Q: The target is a 4Fe-4S dicluster domain-containing protein from Roseobacteraceae.

Target sequence: MLHTDDHTTDDHTPPDPLPTARRRPPRPPGARSEDGLAARCTGCGDCVSVCPASILSLDPDGYPVLRGADRCGHCGLCADVCMFGAIELTARTRAGLALVMAIERGMSRHPGEG

Starting binder: NREFRRIQRRYFRSFYEIIREIYRRNPELARRIRREIKYRFREIQDDPEYRRRFIELAKSGNIREYIKFLEEIFDEMLKIIERVIQ

Here is the predicted structure of the unmutated complex.
């Protein structure tokens, strides 16, 4: 097991020791760990396109970044469109997705079918 | 490897355009296709041969072999689409 404490020497390592350099970027609800994203995310951008609040973007490597988590409605659409499981439904987003799907079916059901 | 990531993103773009077109015309069918691909990809990721091959490609930096690897995955996903549409 490797120790994460690197205060012993500062031999040409990045100059910013603050957590921002090592901190995880904000990810959509249900995003897997950074290793899980690396293994599964294809960088397709579907999560960005589907987000109703337009609070997702891709970083330069194509991984999703959440900006404005307080505006997230936990609708689960980003997880729903993620084919390789880089973003998974949580209990909260599963409930949100169920509501979205019910509304969508209601809008397309009985449009005059007597 | 940044080069591998860039190639991966470009290759999957065409596949995702197909899925998005299906979604526009038949959302329930597109969701079923996505679920089948999720299931299949989970099986592939649990396969030690797949993991070993991915790690070796990442170490080698061999772009031509990585493209062949992506083509195999792409072909698997197309087979799933064909099967579900039937």
């Amino acid at each position: 097991m490797l120790h994460t404490d690197d205060h012993t020497t500062d031999d040409h390592t990045p100059p910013d020791p603050l957590p921002t350099a090592r901190r995880r970027p904000p990810r959509p609800p249900g995003a897997r760990s950074e290793d899980g994203l690396a293994a599964r995310c294809t960088g397709c951008g579907d999560c960005v396109s589907v987000c109703p609040a337009s609070i997702l973007s891709l970083d330069p490597d194509g991984y999703p970044v959440l900006r404005g988590a307080d505006r997230c409605g936990h609708c689960g659409l980003c997880a729903d469109v993620c084919m390789f499981g880089a973003i998974e439904l949580t209990a909260r987003t599963r409930a949100g997705l169920a509501l979205v799907m019910a509304i969508e079916r209601g809008m397309s059901r009985h449009p005059g079918e007597g | 490897n940044r080069e591998f990531r860039r190639i991966q993103r470009r290759y999957f773009r065409s596949f995702y355009e197909i899925i998005r077109e299906i979604y526009r015309r038949n959302p329930e069918l597109a969701r079923r296709i996505r679920r089948e691909i999720k299931y299949r990809f989970r099986e592939i990721q649990d396969d030690p041969e797949y993991r070993r091959r991915f790690i070796e490609l990442a170490k080698s930096g061999n772009i031509r072999e990585y493209i062949k690897f992506l083509e195999e995955i792409f072909d698997e996903m197309l087979k799933i689409i064909e099967r579900v549409i039937q």

A: All structures and binding outcomes here are computational predictions, and none has been measured.

Q: What does p.Gln8Asp do in the first round?

A: It is predicted to weaken binding, so the parent sequence stays. Gln8, on the binder's first helix, rests against target Thr42. With aspartate there is no reliable model of the complex, so any explanation is tentative, but a shorter, charged side chain may suit this spot poorly.

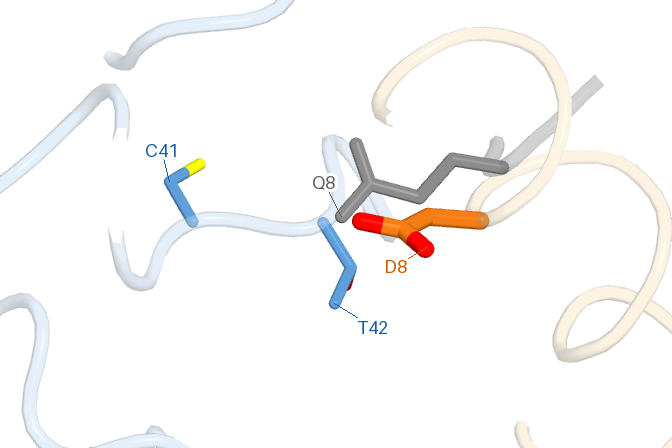
Close-up of p.Gln8Asp near target Cys41 and Thr42, with the old side chain gray, the new one orange and target residues blue. Only one of the repeated predictions is pictured each time, with dashes for its possible hydrogen bonds; only those that persist from model to model count as bonds in the text.

Q: And p.Lys38Gln, on the binder's second helix?

A: The calculation disfavors it, and it is dropped. Lys38 hydrogen-bonds to the backbone of target Ala79 and lies against target Met83. The glutamine variant cannot be placed with confidence; lysine's reach or positive charge may matter here.

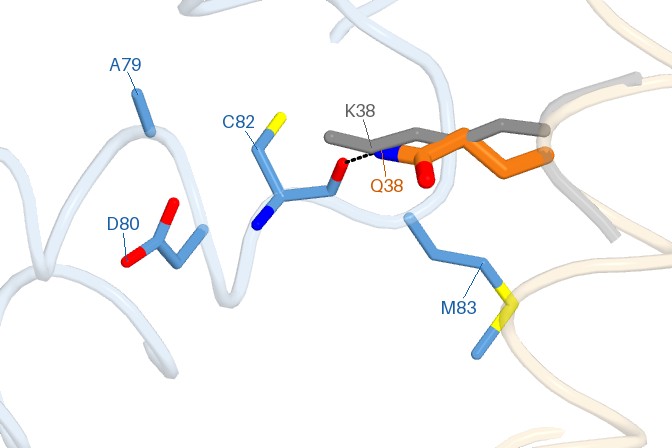
Close-up of p.Lys38Gln with target Ala79, Asp80, Cys82 and Met83.

Q: How do p.Tyr16His and p.Arg20His fare together?

A: The pair is predicted to bind better and enters the parent sequence. Both sit on the first helix. Tyr16 touches target Cys44, Asp46 and Met83; the smaller His16 keeps Cys44 and Met83, adds Phe84 and hydrogen-bonds to Thr42. His20 replaces Arg20's salt bridge to target Asp46 with a hydrogen bond. Binder Gln8 also gains backbone hydrogen bonds to the target, and binder Phe15 reaches target Phe84. Compact rings may let the helix fit more snugly, though neither mutation can be credited alone.

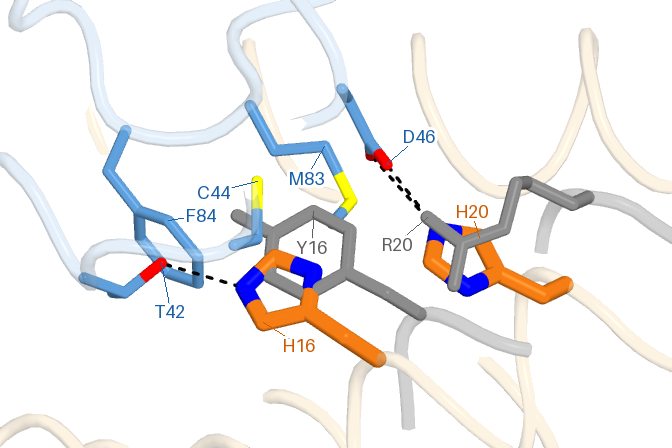
Close-up of p.Tyr16His and p.Arg20His with target Thr42, Cys44, Asp46, Met83 and Phe84.

Q: What about p.Arg9Ile, p.Arg31Met and p.Lys38Arg?

A: Predicted binding is about the same, and none is kept. Ile9, on the first helix, gives up Arg9's hydrogen bond to the backbone of target Pro60 and only grazes that loop. Met31, on the second, loses a salt bridge to target Glu104. Arg38 bonds to the target backbone at Cys82 as well as Ala79. Either the lost contacts matter little or the changes offset one another.

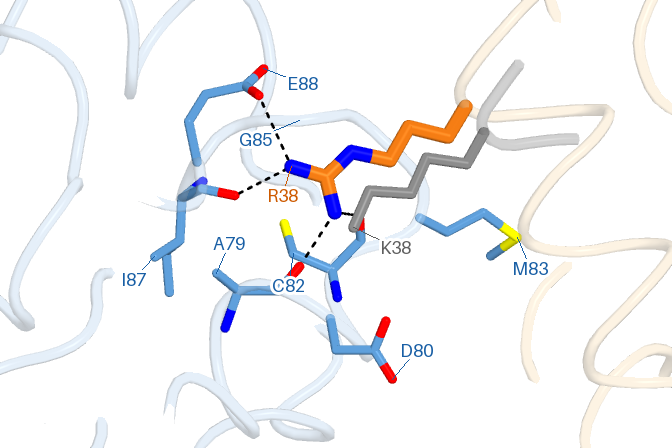
Close-up of p.Lys38Arg with target residues including Ala79, Cys82 and Met83.

Q: What happens with p.Arg42Asp?

A: The predicted effect is positive, and Asp42 is carried forward. On the binder's second helix, Arg42 pairs with target Glu88, whereas aspartate forms a salt bridge with target Arg40. That pairing apparently outweighs both the like charge of nearby Glu88 and the hydrogen bonds lost from binder Gln8 and Gln45.

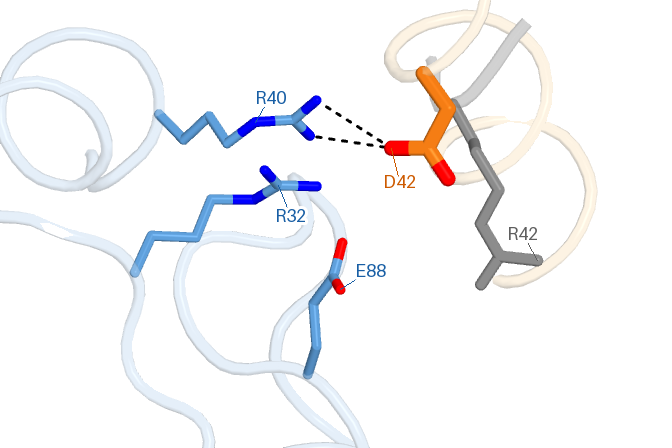
Close-up of p.Arg42Asp with target Arg32, Arg40 and Glu88.

Q: How does the binder take p.Gln8Ile, p.Lys38Arg and p.Phe41Ile?

A: It is predicted to bind far worse, so the parent sequence stands. Ile8 touches target Thr42 but cannot make Gln8's hydrogen bond to the backbone of target Cys41. Arg38 reproduces lysine's current contacts with target Cys82 and Met83. On the second helix, Phe41 spans target Arg40 and Phe84, while Ile41 reaches only Phe84. Binder Arg5 and Arg9 also lose contacts, and this round cannot apportion the damage.

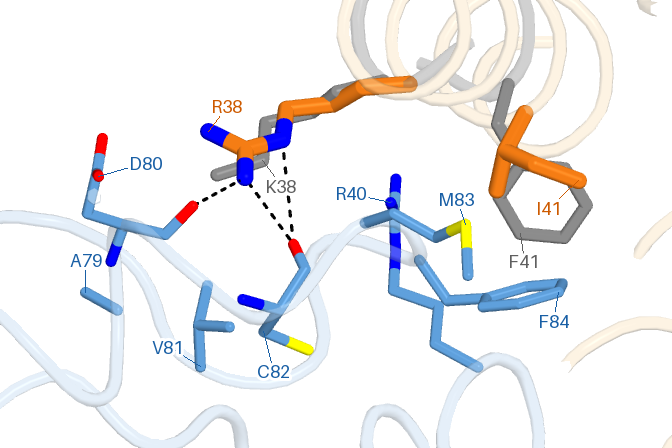
Close-up of p.Lys38Arg and p.Phe41Ile with target residues including Arg40, Cys82, Met83 and Phe84.

Q: And p.Lys38Arg by itself?

A: The predicted effect is neutral, and lysine stays. Arg38 hydrogen-bonds to the target backbone at Ala79, Asp80 and Cys82, and leans on Gly85 instead of Met83. The added bonds bring no clear gain, suggesting that either long, positive side chain serves.

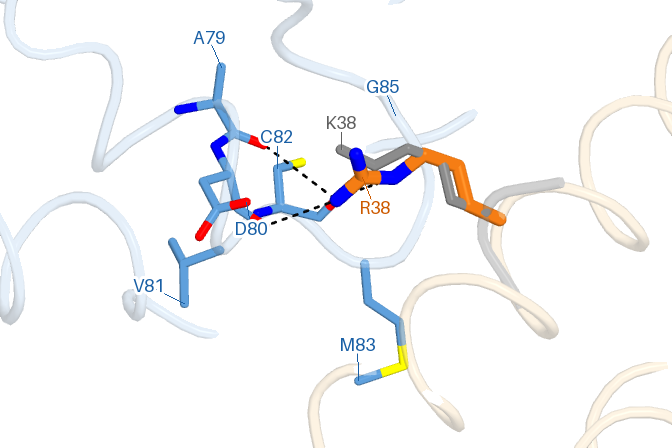
Close-up of p.Lys38Arg with target residues including Ala79, Asp80, Cys82 and Gly85.

Q: What comes of p.Arg9Ile with p.Gln45Met?

A: The calculation shows no real preference, leaving the parent sequence unchanged. Ile9 again lets go of target Pro60 and merely brushes the surface. Met45, on the second helix, lies against target Arg40 just as glutamine does. Arg9's contacts look dispensable.

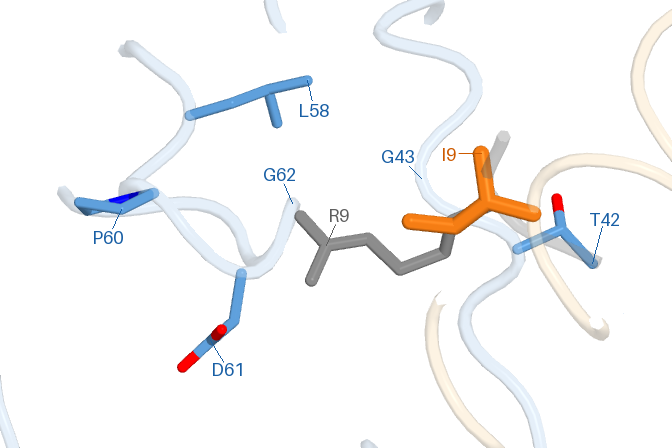
Close-up of p.Arg9Ile with target residues including Thr42, Pro60, Asp61 and Gly62.

Q: What is the result of p.Arg5Tyr, p.Arg31Leu and p.Asp42Asn?

A: They are strongly disfavored by the calculation and discarded. Arg5, on the first helix, hydrogen-bonds to the target backbone at Cys41, Asp61 and Gly62 and rests on Tyr63; tyrosine trades all this for contact with target Ala38. Leu31 loses the salt bridge to target Glu104, and Asn42 reduces the one with target Arg40 to a hydrogen bond. Since an earlier round tolerates losing Arg31, positions 5 and 42 are likelier causes.

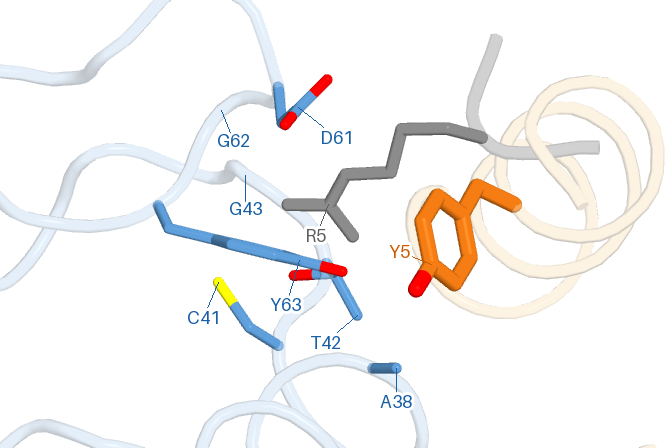
Close-up of p.Arg5Tyr with target residues including Ala38, Cys41, Asp61, Gly62 and Tyr63.

Q: What does p.Phe41Met do?

A: The variant is predicted to bind worse, so Phe41 remains. Methionine touches the same target residues, Arg40 and Phe84, so contacts alone do not explain it. A flat, rigid aromatic ring may fit against them better than a flexible chain.

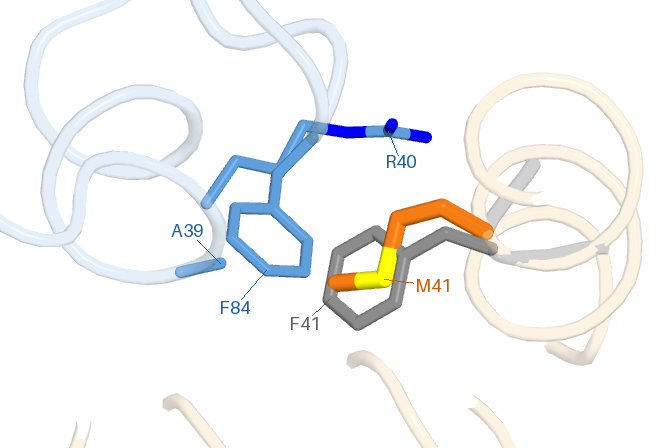
Close-up of p.Phe41Met with target Ala39, Arg40 and Phe84.

Q: And p.Lys38Arg combined with p.Phe41Ile?

A: The predicted effect is strongly negative, and the pair is dropped. Arg38 makes the same backbone bonds as when it is neutral alone, which points to Ile41. The short, branched side chain loses target Arg40, and binder Ile37 loses target Phe84. Like methionine, isoleucine seems a poor substitute for the ring.

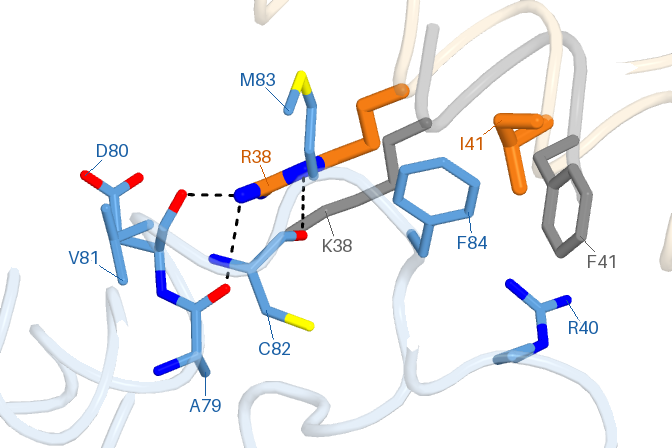
Close-up of p.Lys38Arg and p.Phe41Ile with target residues including Arg40, Asp80, Cys82 and Phe84.

Q: How about p.Arg9Lys with p.Phe15Tyr?

A: Together they are predicted to weaken binding greatly, and neither is kept. Lys9 leaves target Pro60, Asp61 and Gly62 for Gly43. On the first helix, Phe15 sits against target Met83 and Phe84, but Tyr15 retains only Met83. Because position 9 tolerates isoleucine, a polar hydroxyl at this hydrophobic patch is the more plausible cause, though it is not tested alone.

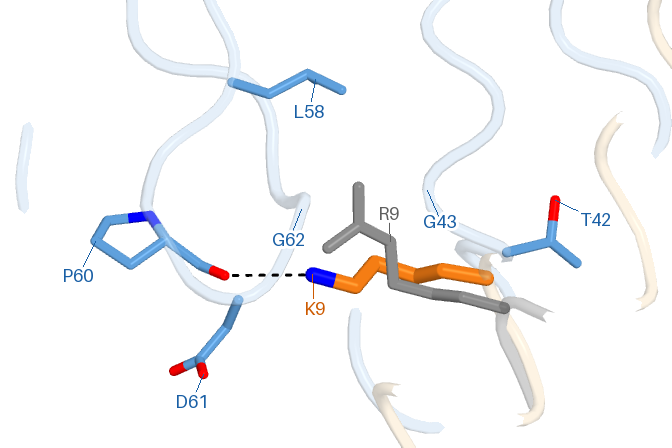
Close-up of p.Arg9Lys with target residues including Gly43, Pro60, Asp61 and Gly62.

Q: What follows from p.Arg2Ala, p.Arg5Ala and p.Ile37Val?

A: This design is predicted to bind much worse and is set aside. At the start of the first helix, Ala2 loses a salt bridge to target Asp61, and Ala5 loses arginine's backbone hydrogen bonds. Binder Arg9 slips off the same target loop. Val37, on the second helix, still touches target Met83 and Phe84, so the missing arginines are the likelier explanation.

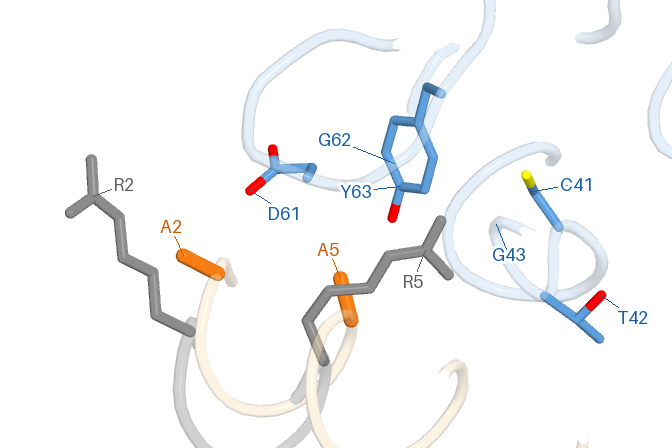
Close-up of p.Arg5Ala and p.Arg2Ala with target residues including Cys41, Asp61, Gly62 and Tyr63.

Q: And p.Arg5His, p.Ile37Val and p.Phe54Gln?

A: The calculation heavily disfavors them, so the parent sequence holds. His5 keeps the backbone bond to target Asp61 but not those to Cys41 and Gly62. Val37 preserves its contacts. On the third helix, Phe54 lies against target Ala38 and Ala39, whereas glutamine only skims Ala39. Histidine may be too short to bridge the target's loops, although Arg5 is never replaced alone.

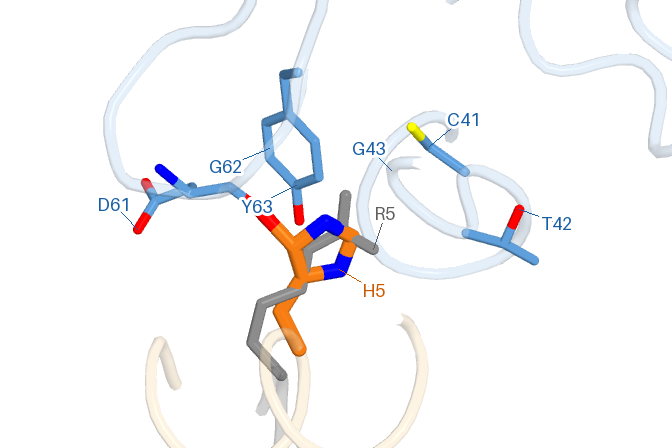
Close-up of p.Arg5His with target residues including Cys41, Asp61, Gly62 and Tyr63.

Q: What do p.Arg9Ile, p.Lys38Arg and p.Phe54Asn give?

A: They are predicted to strengthen binding, and all join the parent sequence. Ile9 again makes only glancing contact, Arg38 bonds to the target backbone at Ala79, Asp80 and Cys82, and Asn54 abandons target Ala38 and Ala39. The first two appear in neutral rounds, so the gain may come from removing Phe54's bulk or from the combination. The contacts do not settle it.

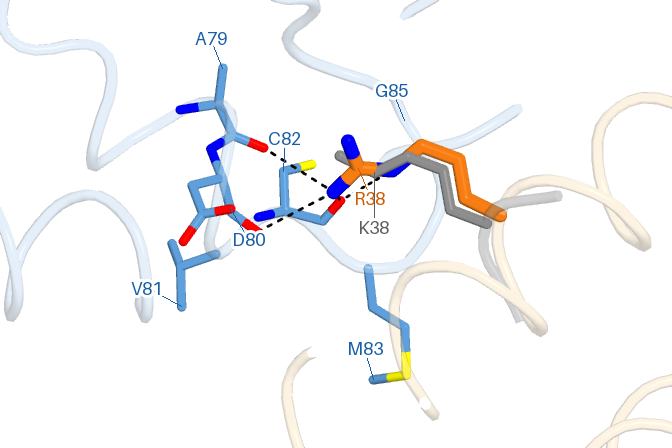
Close-up of p.Lys38Arg with target residues including Ala79, Asp80, Cys82 and Gly85.

Q: What about p.Tyr50Leu with p.Asn54Tyr?

A: The predicted effect is negative, and they are not adopted. Both are on the third helix. Position 50 has no lasting target contact either way, and Tyr54 just brushes target Ala38. Meanwhile binder Arg38 loses its bonds to target Ala79 and Cys82, pairing with Glu88 close to the positive Arg32 and Arg40. That indirect shift may explain the loss, but neither mutation is isolated.

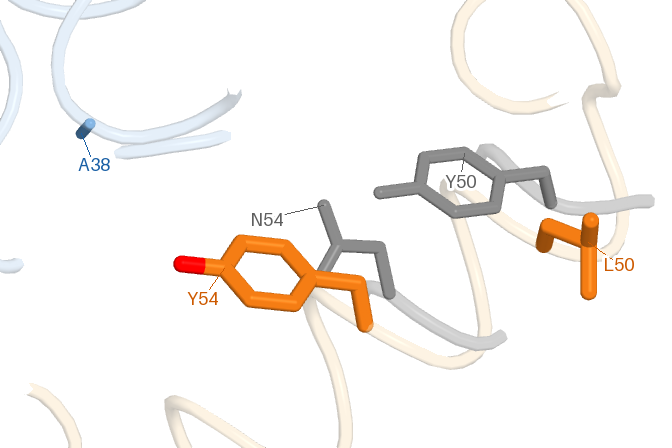
Close-up of p.Asn54Tyr and p.Tyr50Leu with target Ala38.

Q: Which design is best overall?

A: The one carrying p.Arg9Ile, p.Tyr16His, p.Arg20His, p.Lys38Arg, p.Arg42Asp and p.Phe54Asn. It is predicted to bind far better than the starting binder, with a confidently modelled interface.

Final binder: NREFRRIQIRYFRSFHEIIHEIYRRNPELARRIRREIRYRFDEIQDDPEYRRRNIELAKSGNIREYIKFLEEIFDEMLKIIERVIQ

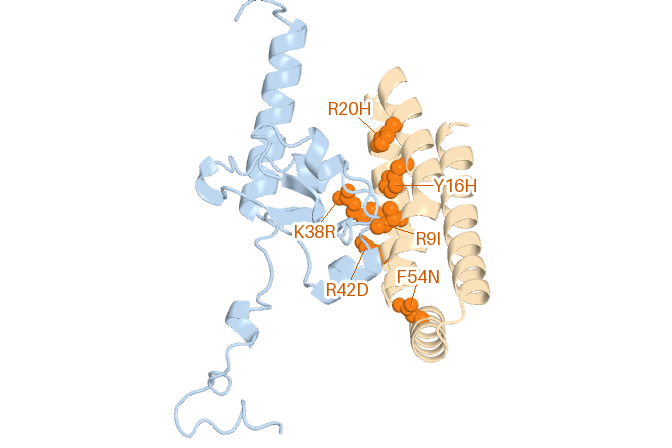
The whole final complex, with the target pale blue, the binder pale orange and side chains that differ from the start as orange spheres.

Q: What does this target want from a binder?

A: The predictions favor a hydrophobic cover over target Met83 and Phe84, supplied by binder Phe12, Phe15, Ile19, Ile37, Phe41 and Met77. Position 41 prefers its aromatic ring to methionine or isoleucine, and a hydroxyl at 15 is probably best avoided.

Around that core, they favor long, positive side chains that reach the target's backbone: binder Arg5 at Cys41, Asp61 and Gly62, and arginine or lysine at binder position 38 for the stretch from Ala79 to Cys82. They also favor binder Asp42 opposite target Arg40, and the binder's His16 and His20, as a pair, against target Thr42 and Asp46.

Binder positions 9 and 45 appear more forgiving, and 54 needs no target contact. The calculations disfavor aspartate at 8, glutamine at 38 and every combination tried that removes Arg5.